# A nanobody against the adapter protein ClpS

The starting design is a 126-residue nanobody (VHH) directed at ClpS, the ATP-dependent Clp protease adapter protein from Pseudomonadota. All structures and binding effects here are model predictions, not experimental findings.

Target sequence: MLLLNDDYTPMDFVIVVLQKYFGMDRERATRVMLQVHREGMGICGTFPRDIATTKVEQVASFARQHQHPLACVMEEN

Starting design: QVQLVESGGGLVQAGGSLRLSCAASGRGAILVQQGWFRQAQGKEREFVATIQVANGRRYYTNSVKGRFTISRDDATNTVYLQMNSLKPEDTAIYYCAAIARVRNEDTGGILYIRYWGQGTQVTVSS

A model of the two together, with the target as the first chain:
Amino acid sequence: MLLLNDDYTPMDFVIVVLQKYFGMDRERATRVMLQVHREGMGICGTFPRDIATTKVEQVASFARQHQHPLACVMEEN
Amino acid sequence: QVQLVESGGGLVQAGGSLRLSCAASGRGAILVQQGWFRQAQGKEREFVATIQVANGRRYYTNSVKGRFTISRDDATNTVYLQMNSLKPEDTAIYYCAAIARVRNEDTGGILYIRYWGQGTQVTVSS
Repeated sequence: MLLLNDDYTPMDFVIVVLQKYFGMDRERATRVMLQVHREGMGICGTFPRDIATTKVEQVASFARQHQHPLACVMEEN
Repeated sequence: QVQLVESGGGLVQAGGSLRLSCAASGRGAILVQQGWFRQAQGKEREFVATIQVANGRRYYTNSVKGRFTISRDDATNTVYLQMNSLKPEDTAIYYCAAIARVRNEDTGGILYIRYWGQGTQVTVSS
């Protein structure tokens, strides 16, 4: 699973998402957030498909509730 | 579902150039990113270049900066990789990738899914 960079979501919000939905400590969440910013995407974990689908939808809902376009991405397979 | 059709791979001498292309198609899917990854024999698949559809922002891995250029044609949803000054270490299978926003038919929720092409071989001889 990945996070996509956008030009609108605050970096601190990305860190919150990584901590809340992916269980990262602040140091790891910060490194992943910087990877997202620098490379356009960052790896946030590997999960079974049903769990990954739930996390994608939860992150999207949480981001939209806070008026952010942040997207979490799952693999086709 | 998104379908990806790759072309342009082949054998080329060091210092030469190749242009890869990948057309993306599919109903009901909105593309948000297109890009290229590569996998050399015995190595993990690695990021090469991506382009964000909405704003055209481009990202490159460090080893290809200044040599490779990603671009896309909005009308056809086709992404290109212009590879110049090729080196033997660029030899790999090159995979087209695309991320699309799709609706989960079971929940009505929004999903973002990464799709992969079949790959095209690029071989750079010394």

Numbering is sequential along each chain, with no antibody scheme. The binder's CDR3 pairs backbone to backbone with the target strand around Met74 and reaches across the helix bearing Glu57 and Arg64. CDR2 meets the target loops around Asp7 and Gly40, while framework residues Phe37 and Trp116 touch target Met41 and Glu75, respectively. Each step mutates the best design so far and is compared with it.

## CDR3 along the target strand

Step 1 combines R58T and I113V. Binder Arg58 has no steady contact, and Ile113 rests against target Glu76. Modeling suggests that the binder loses affinity. The variant has no reliable pose; valine may cover Glu76 less well, but either mutation could be responsible.

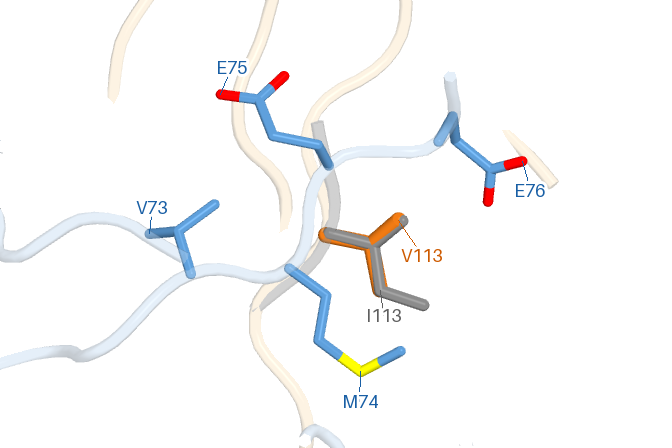
I113V beside target Val73 to Glu76, with the old side chain gray, the new one orange and target residues blue. Dashes in these pictures mark polar contacts in a single prediction; the discussion ignores those that don't recur across predictions.

Step 2 makes I113R and Y115L, replacing two residues that lie against target Glu76. The change is predicted to hurt binding badly. No dependable pose emerges, so arginine's possible attraction to the glutamate is apparently not enough to offset the changes in shape.

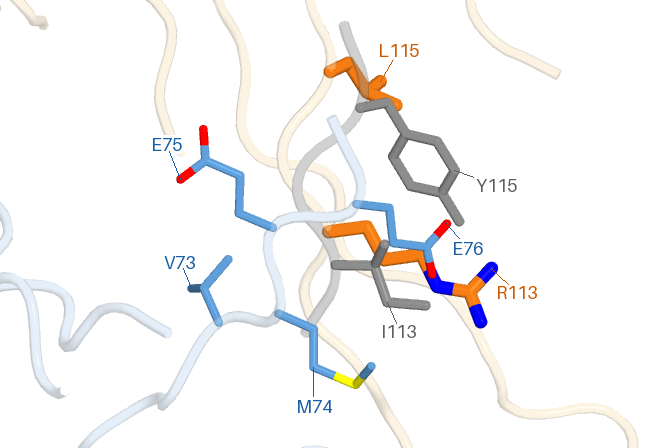
I113R and Y115L near target Val73 to Glu76.

Step 3 pairs A29V, away from the contacts, with R114I. Binder Arg114 touches target Leu2, forms a salt bridge with Glu75, and hydrogen-bonds through its backbone to Met74 and Glu76. The variant is expected to associate less readily. Its placement is uncertain, but isoleucine cannot supply the salt bridge, a plausible cost.

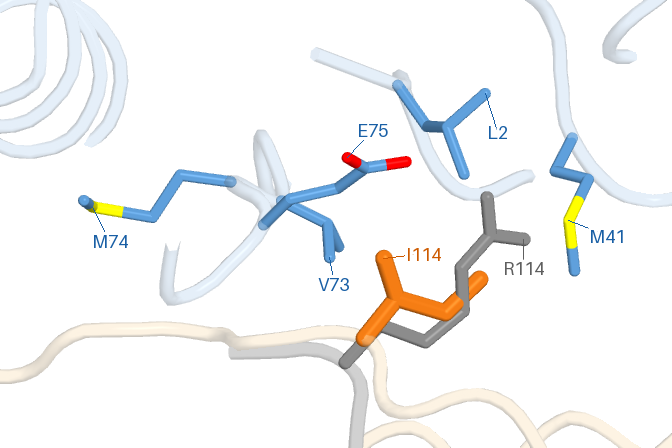
R114I with target Leu2, Met41 and Val73 to Glu75.

## The loops around Asp7 and Gly40

Step 4 introduces Q33N and Y59R. Binder Gln33 only grazes target Leu4, Gly40 and Met41, while Tyr59 hydrogen-bonds to Asn5 and lies along Arg38 to Gly40. Predicted engagement intensifies greatly, and this becomes the best design so far.

Asn33 settles against target Leu4. Arg59 forms a salt bridge with Asp7 and a hydrogen bond to the His37 backbone, still touching Glu39 and Gly40. Binder Gln52 switches from the target's Asn5 backbone to Asp7, and Phe37 leaves Met41. A long, positive side chain probably suits these acidic loops, though the two mutations share the credit.

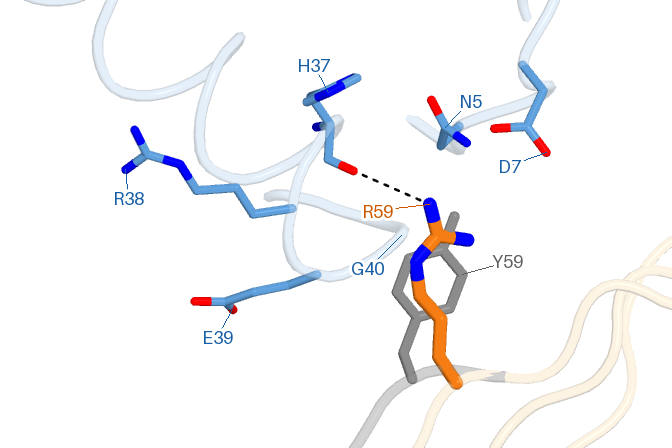
Y59R among target Asn5, Asp7 and His37 to Gly40.

## The strand, the helix and the periphery

Step 5 combines Y112H with R114I, which removes the arginine paired with target Glu75. Binder Tyr112 covers target Ala71 and Val73, hydrogen-bonds to Arg64, and pairs with the Met74 backbone. These mutations make computed binding much weaker. No pose can be trusted; a smaller, more polar ring on a hydrophobic patch may compound the missing charge.

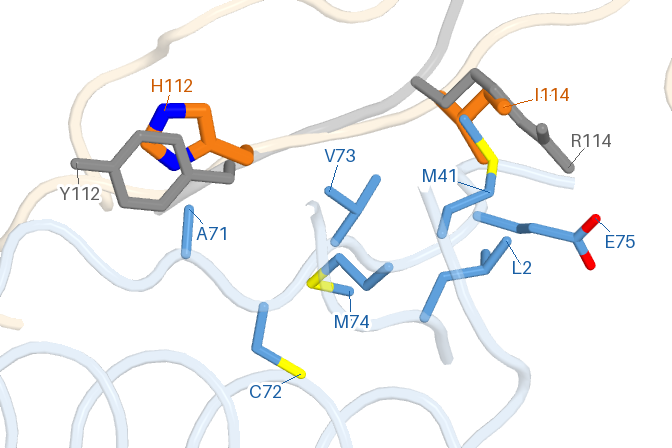
Y112H and R114I beside target Leu2, Met41 and Ala71 to Glu75.

Step 6 makes N55H and L111Y. Binder Asn55 hydrogen-bonds to target Asp7, and Leu111 nestles against Thr53, Val56 and Glu57. The variant behaves in the model as a severely compromised binder. It finds no clear pose, perhaps because one or both rings are too bulky.

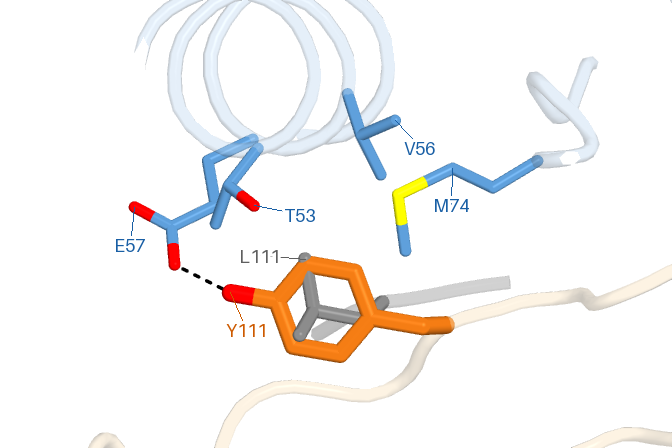
L111Y near target Thr53, Val56, Glu57 and Met74.

Step 7 is G28N, at a CDR1 glycine with no steady target contact. Modeling suggests that the binder gains affinity, and the mutation is kept. Asn28 makes no steady contact either, so the interface does not explain the gain.

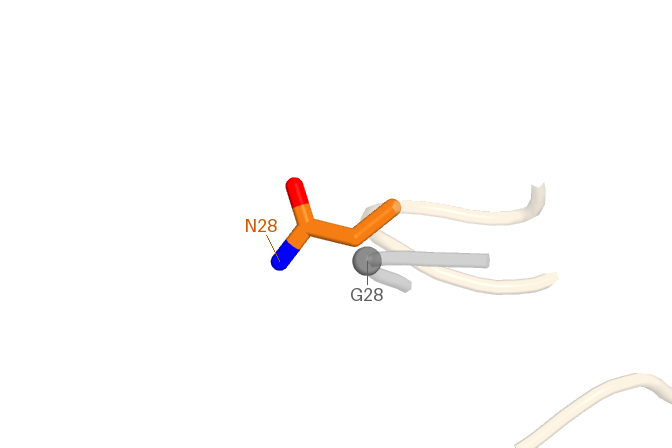
G28N, with no target residue close enough to be drawn.

Step 8 pairs E105P with Y112F. Binder Glu105 has no lasting contact, while Tyr112 covers target Ala71 and Val73 and hydrogen-bonds to Arg64. The change is predicted to help binding, and both mutations carry forward. Phe112 keeps the hydrophobic contacts and the Met74 backbone pairing, and now leans against Arg64, so the hydroxyl seems dispensable. Pro105 stays off the target but might stiffen CDR3; their contributions cannot be separated.

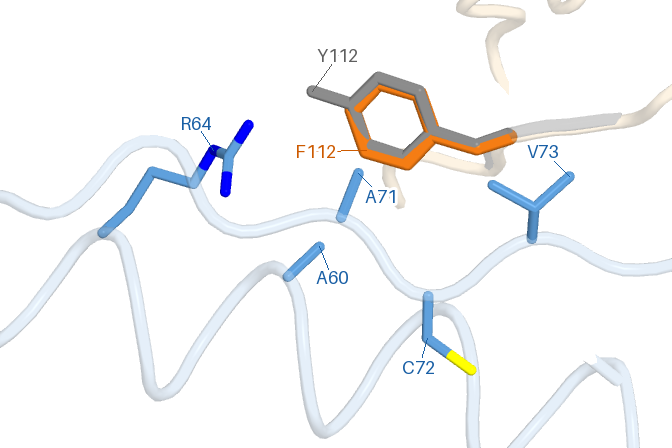
Y112F with target Ala60, Arg64 and Ala71 to Val73.

## The acidic residues and their neighbors

Step 9 is R114S alone, removing the side chain that bridges to target Glu75. The variant is expected to associate far less readily, and no convincing pose remains. Serine could still make the backbone hydrogen bonds, so arginine's charge and reach are the likely losses.

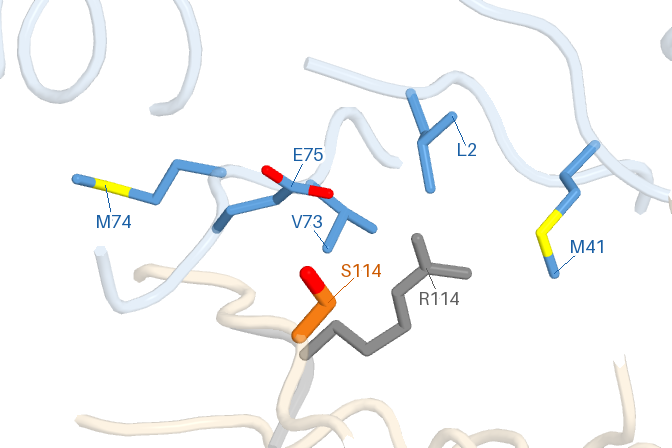
R114S with target Leu2, Met41 and Val73 to Glu75.

Step 10 is I113H, at the residue resting on target Glu76. Predicted engagement wanes sharply, leaving the pose unresolved. Together with the valine and arginine variants, this suggests that isoleucine's size and branched shape matter, perhaps by supporting the strand pairing on either side.

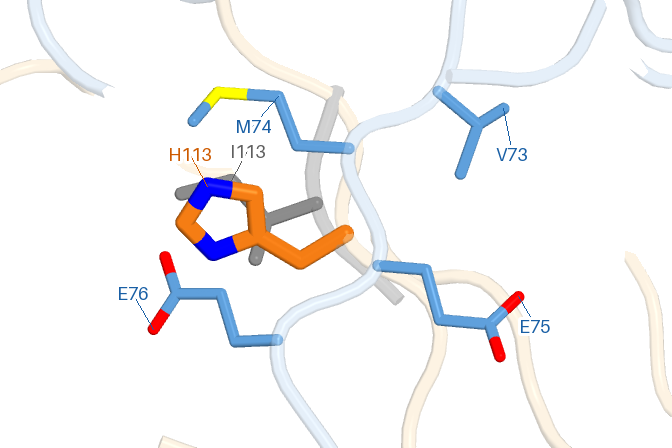
I113H beside target Val73 to Glu76.

Step 11 combines R57K and Y115G. Binder Arg57 forms a salt bridge with target Asp7, and Tyr115 touches Glu76. The pair makes modeled binding much weaker, with no reliable pose. Lysine keeps the charge but changes its geometry, while glycine removes the ring and may loosen the backbone.

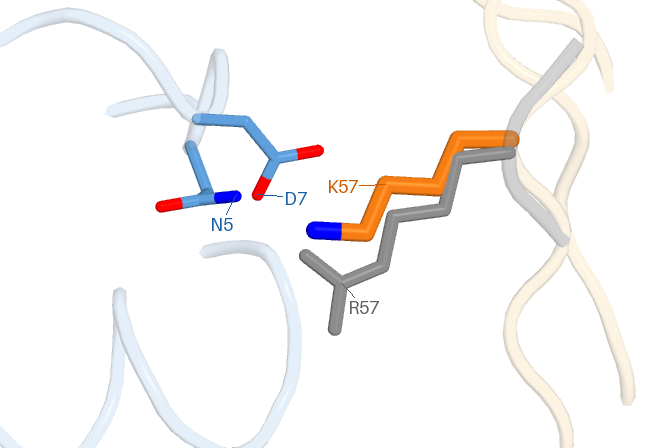
R57K near target Asn5 and Asp7, with the variant laid onto the earlier design's pose.

Step 12 restores two starting residues through R59Y and F112Y. Binder Arg59 bonds to the target's His37 backbone and touches Glu39 and Gly40, while Phe112 contacts Arg64, Ala71 and Val73. The variant behaves as a greatly compromised binder in the model.

Tyr59 recovers its original contacts, and binder Gln52 swings from target Asp7 back to the Asn5 backbone. Tyr112 keeps its strand contacts but no longer engages Arg64, and binder Asn104 stops nestling against Glu57. This supports Arg59 and Phe112 as a pair without isolating either.

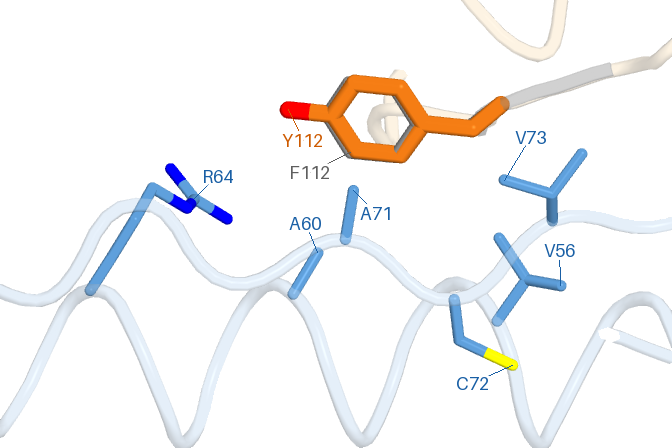
F112Y with target Val56, Ala60, Arg64 and Ala71 to Val73.

Step 13 makes G109R and R114M. Binder Gly109 brushes target Glu57, and Arg114 pairs with Glu75. Modeling suggests a large loss of affinity, and the binder cannot be placed with confidence. Methionine is long but neutral, which fits a need for charge at 114, although replacing the glycine could also strain the loop.

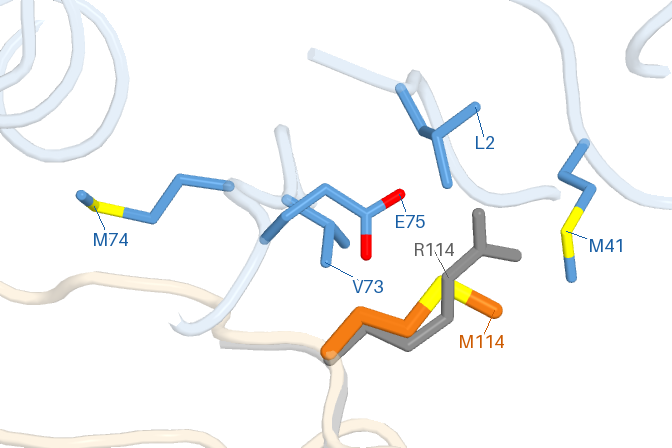
R114M near target Leu2, Met41 and Val73 to Glu75, with the variant laid onto the earlier design's pose.

## The hydrophobic contacts

Step 14 combines I99V and F112N. Binder Ile99 touches target Leu4 and Val73, and Phe112 spans Arg64, Ala71 and Val73. The change is predicted to hurt binding severely. No firm pose is found; both replacements withdraw nonpolar surface from around Val73, a likely reason.

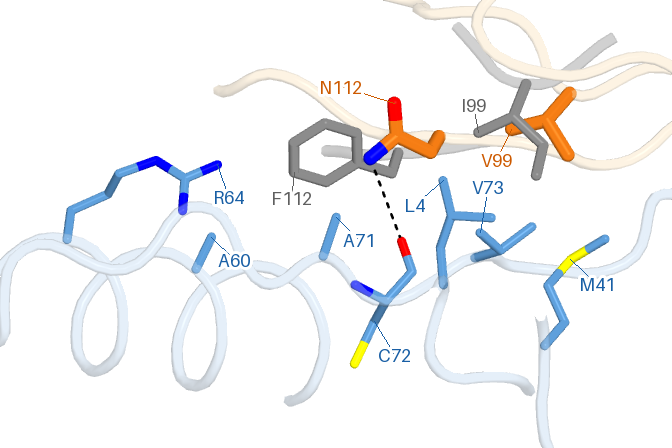
F112N and I99V near target Leu4, Met41, Ala60, Arg64 and Ala71 to Val73.

Step 15 makes L111F and I113E. Binder Leu111 fits against target Thr53, Val56 and Glu57, and Ile113 against Glu76. The variant is expected to associate far less readily. With the pose in doubt, candidate causes are crowding at the helix and repulsion between the new glutamate and the target's acidic residues.

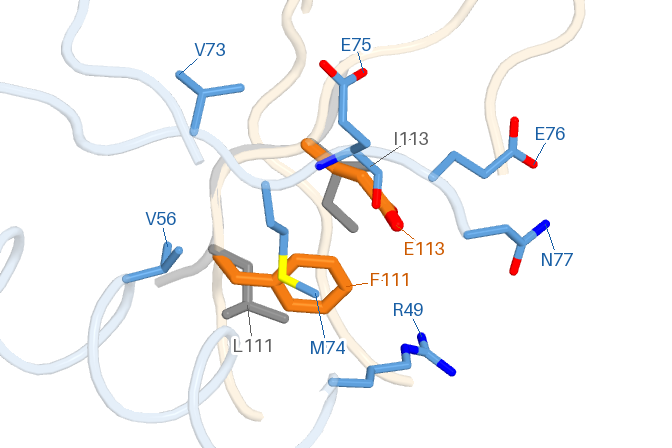
L111F and I113E near target Arg49, Val56 and Val73 to Glu76, with the variant laid onto the earlier design's pose.

## Around Leu4, Asp7 and Glu57

Step 16 is Q52Y, replacing a glutamine that hydrogen-bonds to target Asp7. Computed engagement falls steeply. Tyr52 lies against Leu4 instead, and binder Ile99 picks up Met41. However, binder Asn33 loses Leu4, Arg59 loses its bond to His37, and Phe112 loses Arg64. The ring appears to sacrifice a polar link and disturb the wider fit.

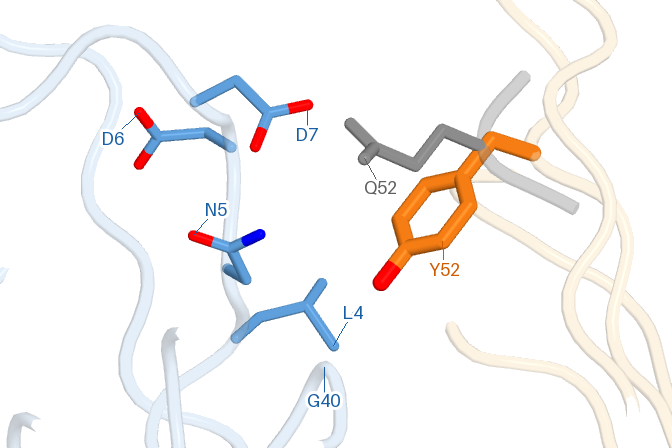
Q52Y with target Leu4 to Asp7 and Gly40.

Step 17 pairs T50L and T107R. Binder Thr50 only skims target Met41, while Thr107 hydrogen-bonds to Glu57. The mutations make predicted binding much weaker, and no credible pose results. Both larger side chains look chemically suited to their neighbors, so lack of room is one possibility.

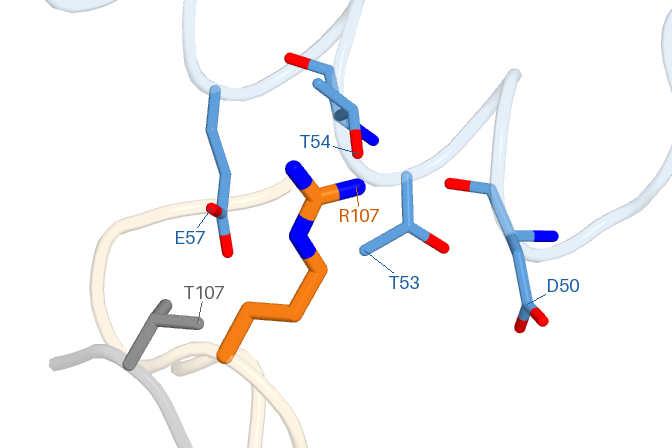
T107R near target Asp50, Thr53, Thr54 and Glu57, with the variant laid onto the earlier design's pose.

Step 18 combines N33V and R57L. Binder Asn33 touches target Leu4, and Arg57 bridges to Asp7. The modeled variant is a badly compromised binder with no settled pose. Leucine cannot pair with an aspartate, which may explain the loss, though valine's part is unknown.

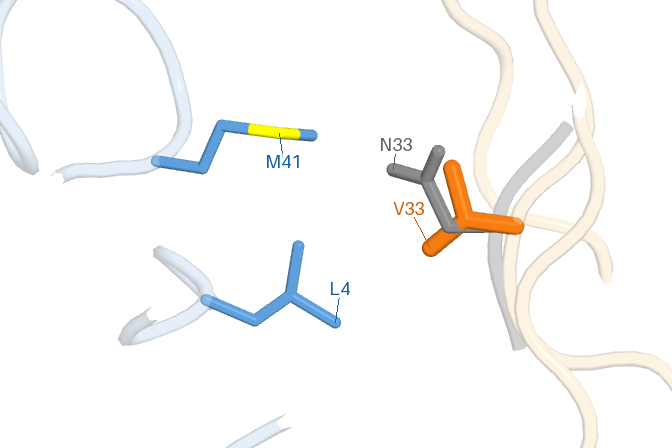
N33V beside target Leu4 and Met41.

## What ClpS wants from a binder

The best design overall comes from step 8 and carries G28N, Q33N, Y59R, E105P and Y112F. It is predicted to bind far better than the start, with a confidently modeled interface.

Final design: QVQLVESGGGLVQAGGSLRLSCAASGRNAILVNQGWFRQAQGKEREFVATIQVANGRRRYTNSVKGRFTISRDDATNTVYLQMNSLKPEDTAIYYCAAIARVRNPDTGGILFIRYWGQGTQVTVSS

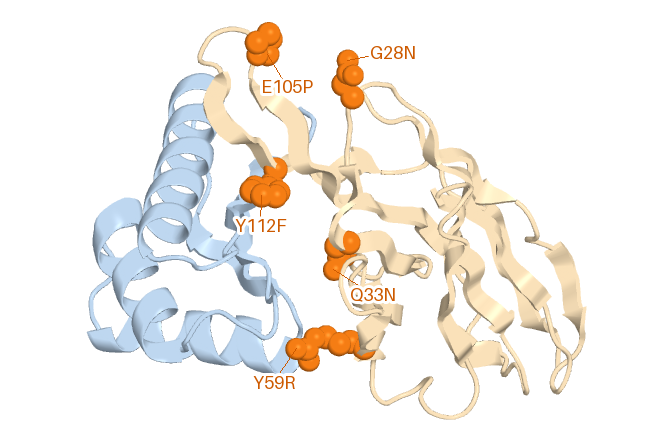
The final complex, with the target pale blue, the binder pale orange and side chains that differ from the start as orange spheres.

The predictions favor a CDR3 that pairs with the target backbone at Met74 and Glu76, with isoleucine at binder position 113 and arginine at 114 facing target Glu75. Single mutations support both choices. Binder Tyr115 and Trp116 add contacts to the same two glutamates.

Beside that strand, the favored binder offers fitted nonpolar side chains: Ile99 on target Leu4 and Val73, Ile110 on Ala60, Leu111 on the helix near Val56, and Phe112 across Arg64, Ala71 and Val73. Its small polar Asn104 and Thr107 hydrogen-bond to target Glu57.

At the target loops, the models favor polar and positive partners: binder Gln52 and Arg57 for Asp7, and Arg59 for the His37 backbone, with Asn33 beside Leu4. They argue against removing the charge at 114 or placing rings at 52 or 113. On the weaker evidence of paired mutations, they also disfavor aromatics at 111, smaller polar residues at 112 and replacing Arg57.